# Designing a nanobody against a lipoyl-binding domain

The target is a lipoyl-binding domain-containing protein from Planctomycetota.

Target sequence: MIKEVTLPKISDNVDTGQVIDVLVDVGDTVDEEQSLIELETEKATFEVPSPIKGKISEIDIHKGDEIRTGQMIMKIDTEQEE

Starting nanobody, numbered sequentially along the chain: QVQLVESGGGLVQAGGSLRLSCAASGITDDNYRMGWYRQAPGKERELVAGIILIVDYTYYADSVKGRFTISRDNAKNTVYLQMNSLKPEDTAVYYCAALRSKAREYAYWGQGTQVTVSS

All structures and effects described here are what a model predicts, without measurement, and real binding may differ.

## Round 1: V55I

The binder's V55, in CDR2, rests against the target's A44 and F46, and V55I lengthens it by one carbon. Is the variant worth synthesizing if we want tighter binding?

No, it is predicted to bind worse, and the starting sequence remains the working design. The model cannot place the variant reliably. Perhaps the extra carbon is hard to accommodate with the rest of the binder as it stands.

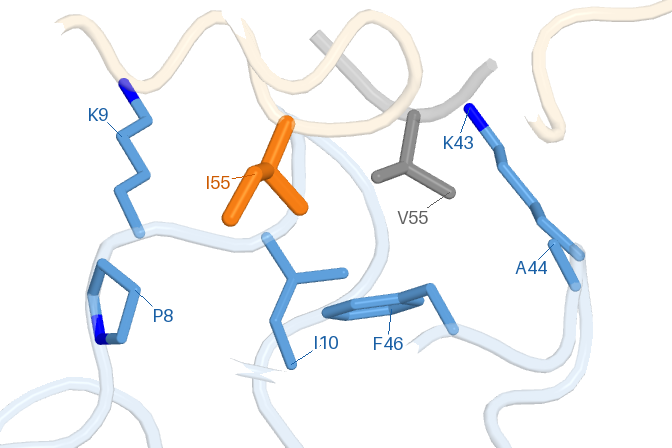
V55I beside target I10, K43, A44 and F46, with the old side chain gray, the new one orange and target residues blue. Here and below, any dashes link polar atoms that lie close in one sampled model; only those that persist from model to model count as bonds in the text.

## Round 2: Y59N

In CDR2, Y59 hydrogen-bonds to the target's E33 and lies against both E33 and P49. Is there any binding penalty from Y59N?

Yes, a penalty is predicted, so tyrosine stays. No trustworthy complex emerges. Asparagine can also hydrogen-bond, but it probably lacks the reach for E33 and the broad ring needed to cover the proline.

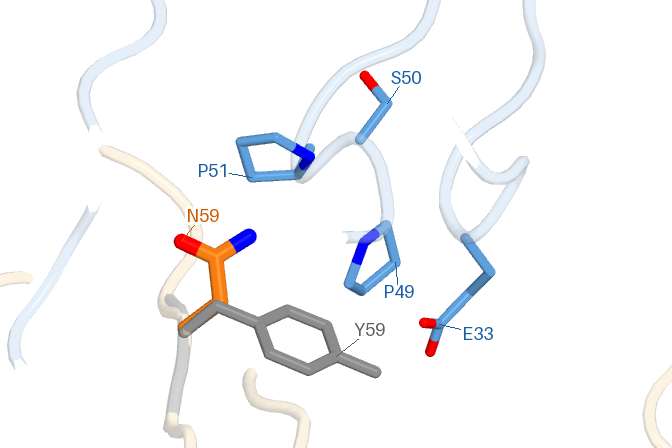
Y59N laid onto the earlier design's pose, with target E33, P49, S50 and P51.

## Round 3: Y106V

The binder's Y106, in CDR3, only grazes the target's E33. Which way does affinity move with Y106V?

In the prediction it stays about level, and the mutation is not kept. Valine finds no lasting contact, while the binder's K102 comes to rest against target E47. The tyrosine ring seems to contribute little.

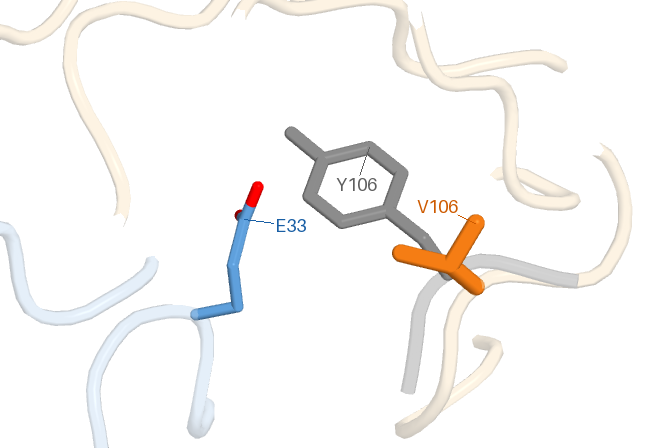
Y106V with target E33.

## Round 4: V55I and Y106R

Now V55I, at the contact with target A44 and F46, is paired with Y106R, which puts a positive charge where tyrosine brushes target E33. Is the binder improved?

It appears not: predicted binding worsens, and both mutations are dropped. The variant's placement is uncertain. Since V55I was unfavorable alone, we cannot tell what the arginine contributes.

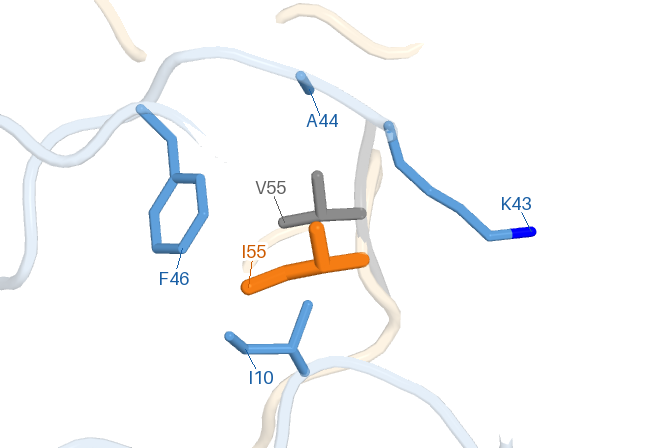
V55I with target I10, K43, A44 and F46.

## Round 5: V55I, T58L and Y106R

The same pair is joined by T58L, replacing a CDR2 threonine that skims the target's P8 and K9. Is this triple variant worth making?

No, it is expected to bind less well, and the working design stands. Again the model finds no dependable binding position. Leucine does not rescue the pair, but its own effect is hidden.

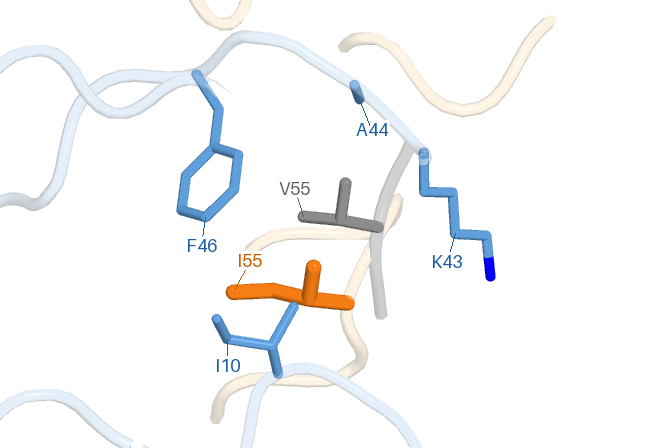
V55I near target I10, K43, A44 and F46.

## Round 6: Y57F and Y106F

The binder's Y57, in CDR2, nestles among target P8, I10, F46 and V48, while Y106 lightly touches target E33. Does removing both hydroxyls with Y57F and Y106F cost anything?

The model shows neither penalty nor bonus, so both tyrosines remain. F57 keeps the same neighbors and adds target L7, and F106 has no stable partner. A patch this nonpolar probably cares mainly about the ring.

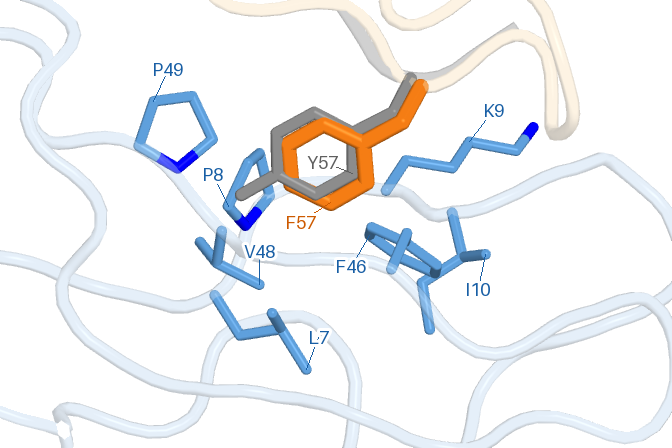
Y57F among target L7, P8, I10, F46, V48 and P49.

## Round 7: I52V and A107G

I52V trims a CDR2 side chain that leans on target F46 and P49. A107G removes a methyl group from a CDR3 residue with no regular target contact. In which direction does affinity go?

Predicted affinity hardly shifts, and neither mutation is carried forward. V52 holds the same partners, G107 stays uninvolved, and the binder's Y57 now meets target P49. Valine appears large enough to cover this spot.

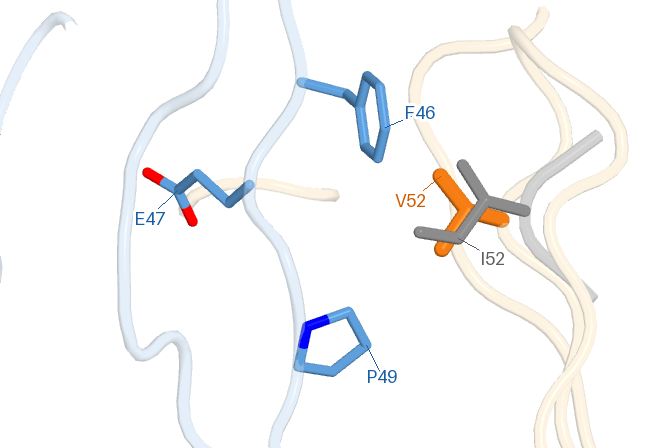
I52V with target F46, E47 and P49.

## Round 8: Y57F

Here Y57F comes alone, changing the ring that sits among target P8, I10, F46 and V48. Does it improve the binder?

It appears not, as computed binding is essentially unchanged, and Y57 stays. Phenylalanine again preserves those contacts and reaches target L7. With the mutation isolated, we can infer that the hydroxyl is dispensable.

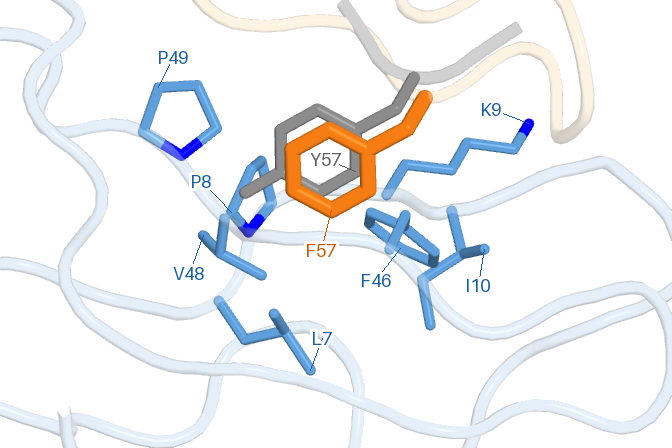
Y57F surrounded by target L7, P8, I10, F46, V48 and P49.

## Round 9: I54K and Y59F

I54K puts a charge on the CDR2 residue that touches target A44. Y59F removes the hydroxyl from the tyrosine that bonds to target E33 and covers P49. Would this pair be worth synthesizing?

No, weaker binding is predicted, and we set it aside. The model settles on no convincing complex. Lysine may be a poor partner for alanine's methyl group, or the lost hydrogen bond may matter. This round cannot separate the two.

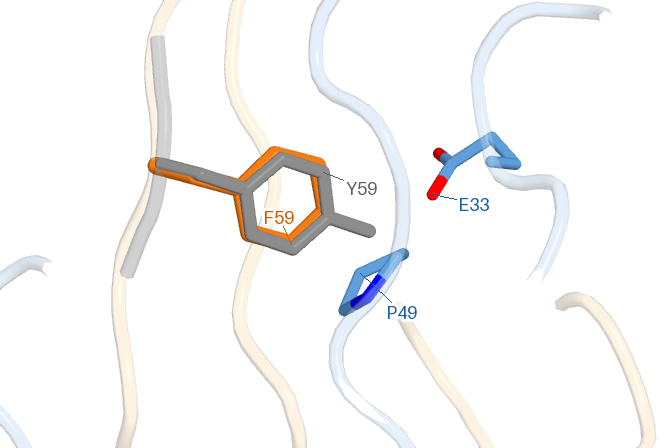
Y59F laid onto the earlier design's pose, with target E33 and P49.

## Round 10: Y106H

Y106H puts a smaller, more polar ring at the binder's glancing contact with target E33. Is there a penalty?

None is predicted, and no bonus either, so the working design is unchanged. Histidine makes no persistent contact. The binder's K102 gains a salt bridge to target E38 and touches E47, a reminder that added contacts need not raise predicted affinity.

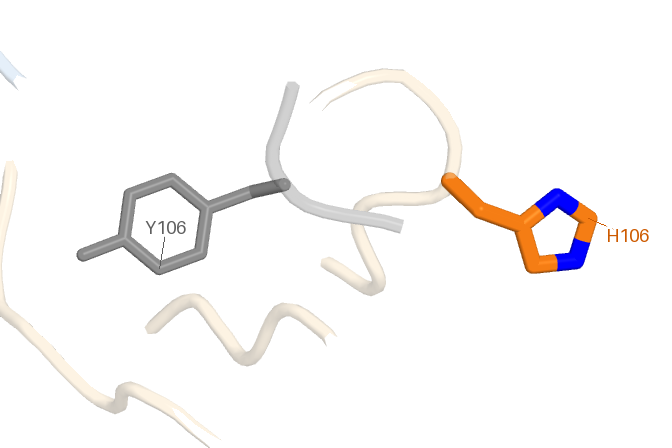
Y106H, with the old binder laid onto the new pose and no target residue close enough to draw.

## Round 11: R33A

The binder's R33, in CDR1, hydrogen-bonds to the backbone of the target's E33. Where does affinity head with R33A?

Downward, the model predicts, so arginine is retained. The variant cannot be positioned with confidence. Alanine has neither the side-chain hydrogen-bond donors nor the positive charge, and both plausibly help on this acidic surface.

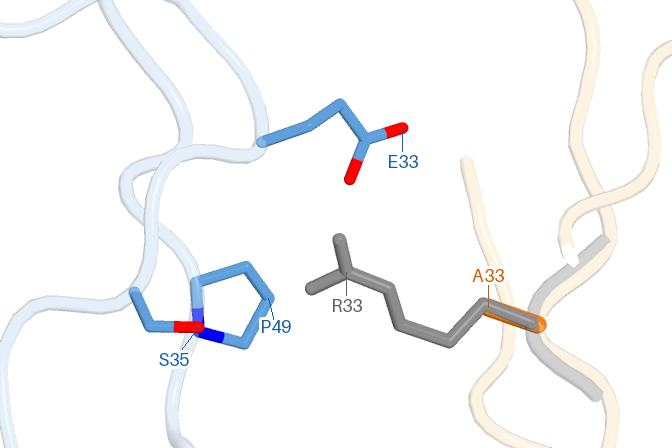
R33A laid onto the earlier design's pose, with target E33, S35 and P49.

## Round 12: Y106N

Y106N swaps the ring that brushes target E33 for a small amide. Is the binder any better for it?

Apparently not: predicted binding is much the same, and the mutation is left behind. N106 holds no steady contact. Elsewhere, the binder's R33 and K102 form salt bridges with target E33 and E38 respectively, and its V55 touches target I10. Asparagine, like valine and histidine, seems to be a bystander here.

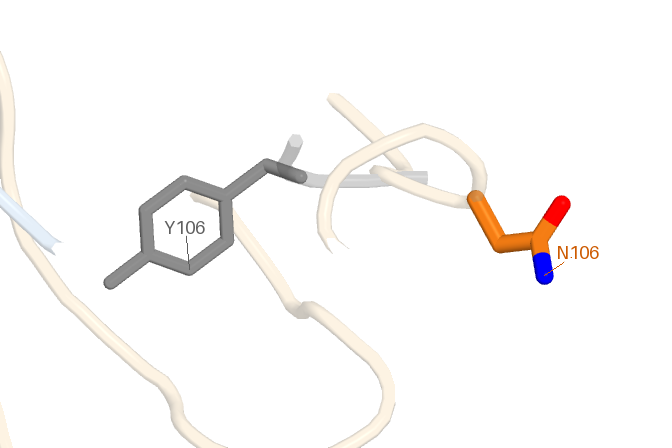
Y106N, with the old binder laid onto the new pose and no target residue within drawing range.

## Round 13: D56S and R104M

D56S neutralizes a CDR2 residue that grazes target I10, and R104M neutralizes a CDR3 residue with no consistent target partner. Should we make this variant for tighter binding?

Probably not, since computed binding looks unchanged, and we keep neither. S56 still skims target I10, and M104 just reaches target E33. The binder's V55 also meets I10, and its K102 pairs with target E38. Both mutated positions are probably too peripheral to matter much.

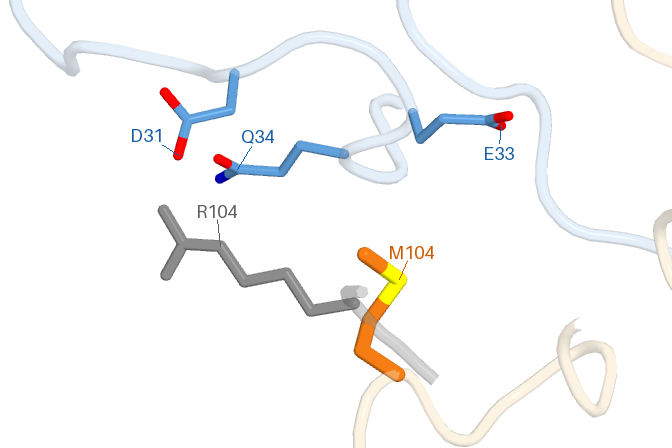
R104M with target D31, E33 and Q34.

## Round 14: I52M

I52M replaces the branched side chain lying against target F46 and P49 with a longer, flexible one. Does binding pay a price?

Yes, in the prediction it does, and I52 stays. No reliable pose is found. Valine was tolerated and methionine is also nonpolar, so shape is the likely issue: this position seems to prefer a compact, branched residue.

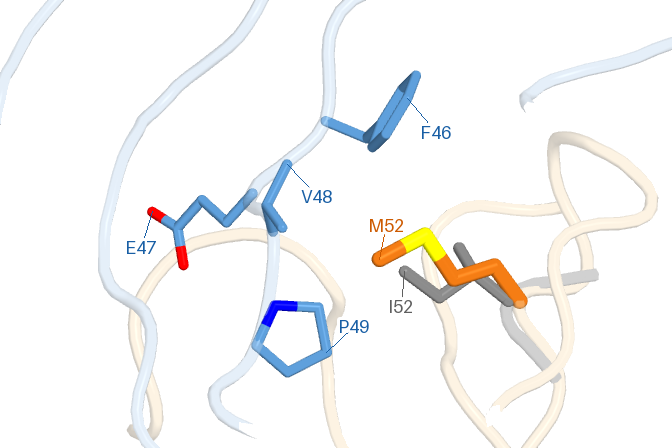
I52M with target F46, E47, V48 and P49.

## Round 15: I52V and K102G

I52V again shortens the residue facing target F46 and P49. With it comes K102G, removing a CDR3 lysine that has no stable target contact in the working design. Which way does affinity move?

It is expected to stay put, so neither is adopted. V52 keeps both partners, and G102 stays out of contact. The lysine's occasional salt bridge appears to be optional.

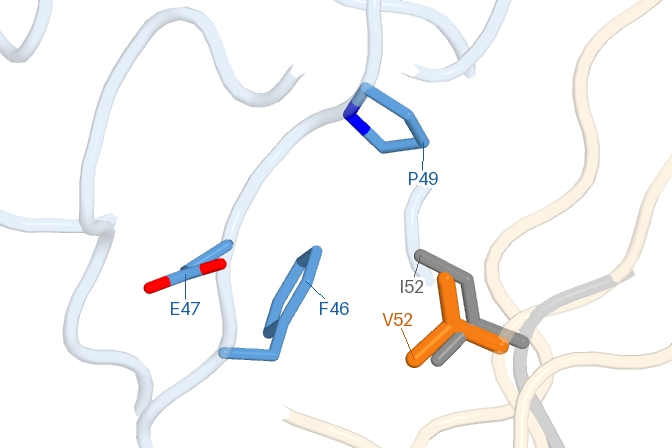
I52V beside target F46, E47 and P49.

## Round 16: I52V, V55I and Y106R

I52V shrinks the residue against target F46 and P49, V55I enlarges the one against target A44 and F46, and Y106R adds a charge near target E33. Is the binder improved?

It appears not: binding is predicted to weaken, and the starting sequence is still the working design. The model gives no dependable arrangement, leaving no contacts to show which mutation is responsible.

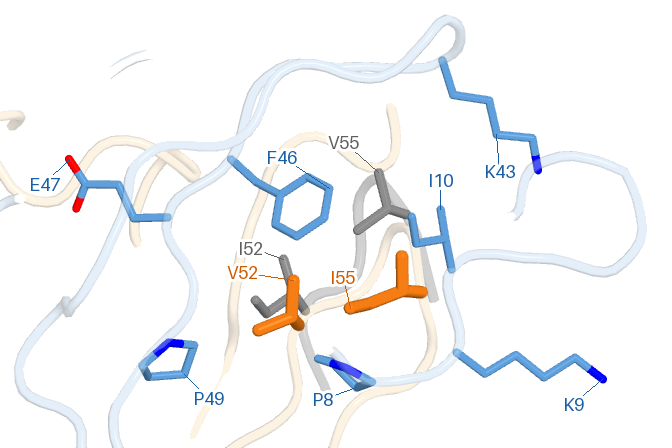
V55I and I52V with target P8, I10, K43, F46 and P49.

## Round 17: I52V and V55I

Now take just I52V and V55I, at the two CDR2 positions that share target F46, with I52 also touching P49 and V55 touching A44. Is this pair worth synthesizing?

Yes, very likely. Predicted binding is far better, and this becomes the working design.

V52 retains target F46 and P49. I55 keeps A44 and F46, extends to target S11, T41 and K43, and makes a backbone hydrogen bond to S11. Elsewhere, the binder's R33 hydrogen-bonds to target S35, its framework E44 forms a salt bridge with target K53, and its Y57 reaches target P49.

V55I was unfavorable alone and I52V was neutral in other pairings, so the gain seems to need both. Trimming position 52 may let the loop settle where the larger residue at 55 fits. Round 16 differs only by Y106R, which evidently spoils the prediction in that sequence.

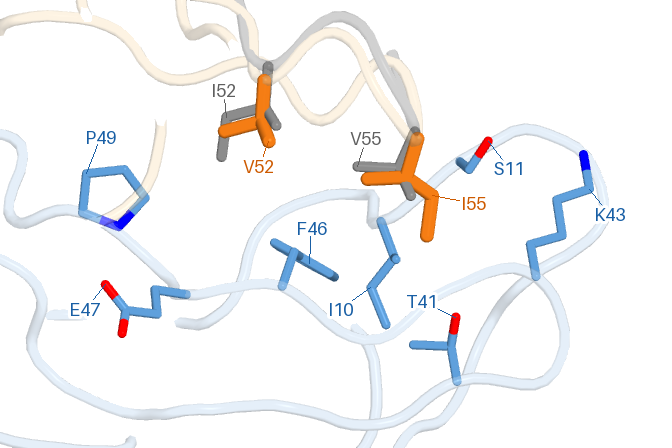
V55I and I52V with target I10, S11, T41, K43, F46 and P49.

## Round 18: T58L

In the new working design, the binder's T58 makes only faint contact with target P8. Is there any penalty for T58L?

None; the model predicts a bonus, and leucine joins the working design. L58 touches P8 just as lightly, so the contacts do not explain the gain. An effect on the shape of CDR2 is one possibility.

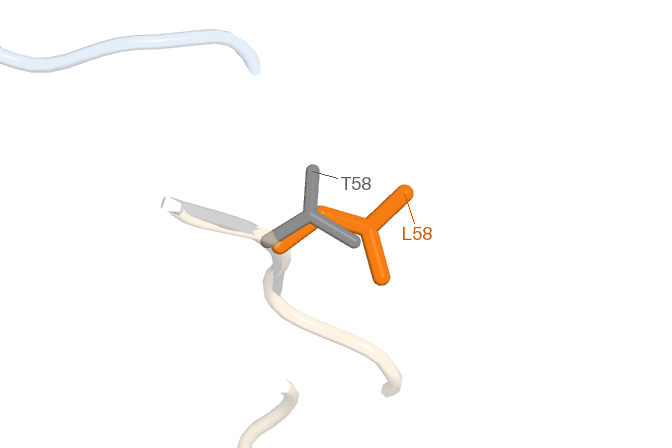
T58L, with no target residue close enough to draw.

## Round 19: L99G, S101D and Y106R

All three mutations lie in CDR3. L99 grazes target E33, S101 grazes target E47, and Y106 now has no steady partner. Where does affinity go with L99G, S101D and Y106R?

Upward, by the prediction, and all three are kept. R106 forms a salt bridge with target E33, G99 has no regular contact, and D101 still only brushes target E47. The binder's R33 gives up salt bridges to target E33 and E47 but gains a hydrogen bond to the backbone of E47.

Removing the leucine may give R106 room to reach the glutamate, which would fit its different showing in round 16. No variant isolates that effect, so the credit belongs to the set.

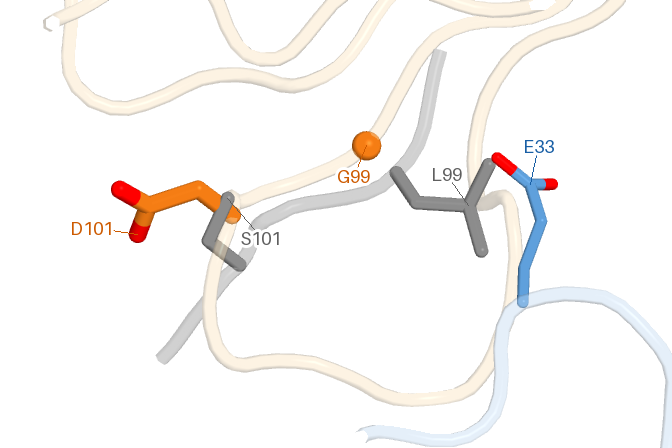
S101D and L99G with target E33.

## What this target wants from a binder

The best design overall carries I52V, V55I, T58L, L99G, S101D and Y106R. It is predicted to bind far better than the start, with a confidently modelled interface.

Final sequence: QVQLVESGGGLVQAGGSLRLSCAASGITDDNYRMGWYRQAPGKERELVAGIVLIIDYLYYADSVKGRFTISRDNAKNTVYLQMNSLKPEDTAVYYCAAGRDKARERAYWGQGTQVTVSS

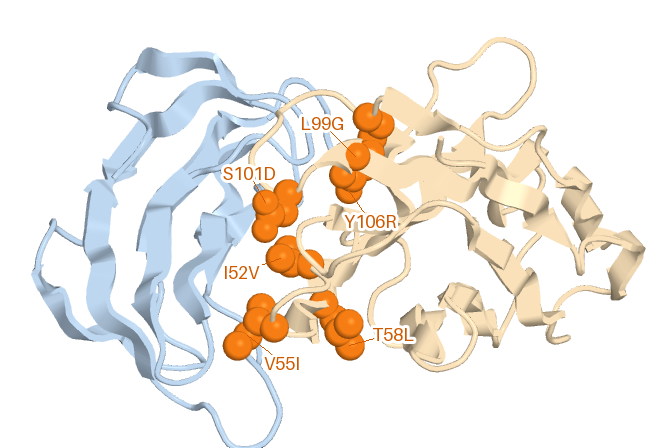
The whole final complex, with the target pale blue, the binder pale orange and side chains that differ from the start as orange spheres.

The predictions favor a closely fitted, nonpolar CDR2 over the target's strand residues A44, F46, V48 and P49 and the neighboring loop from L7 to S11. On the binder, that means a compact valine at 52 together with isoleucine at 55, and an aromatic ring at 57, where tyrosine and phenylalanine fared alike. I54 covers target A44, and leucine is favored at 58 for reasons the contacts leave open.

Around the target's E33, the predictions favor hydrogen-bond donors and positive charge. The binder's R33 bonds to target S35 and the backbones of E33 and E47, while its Y59 bonds to E33 and covers P49. Binder R106 pairs with that glutamate too, but is favored only in the design that also has G99 and D101.

The framework contributes as well, though no round tests it. Binder Y37 hydrogen-bonds to target E33, and binder L47 lies against target E32, E33 and P51, with a backbone bond to E32. The binder's E44 and D62 pair with target K53 and K3 respectively. In CDR3, K102 reaches target E38, though it seemed dispensable earlier.

The predictions argue against alanine at binder position 33, asparagine at 59, methionine at 52, and I54K combined with Y59F. They also disfavor isoleucine at 55 while 52 is still isoleucine, so those two positions are best chosen together.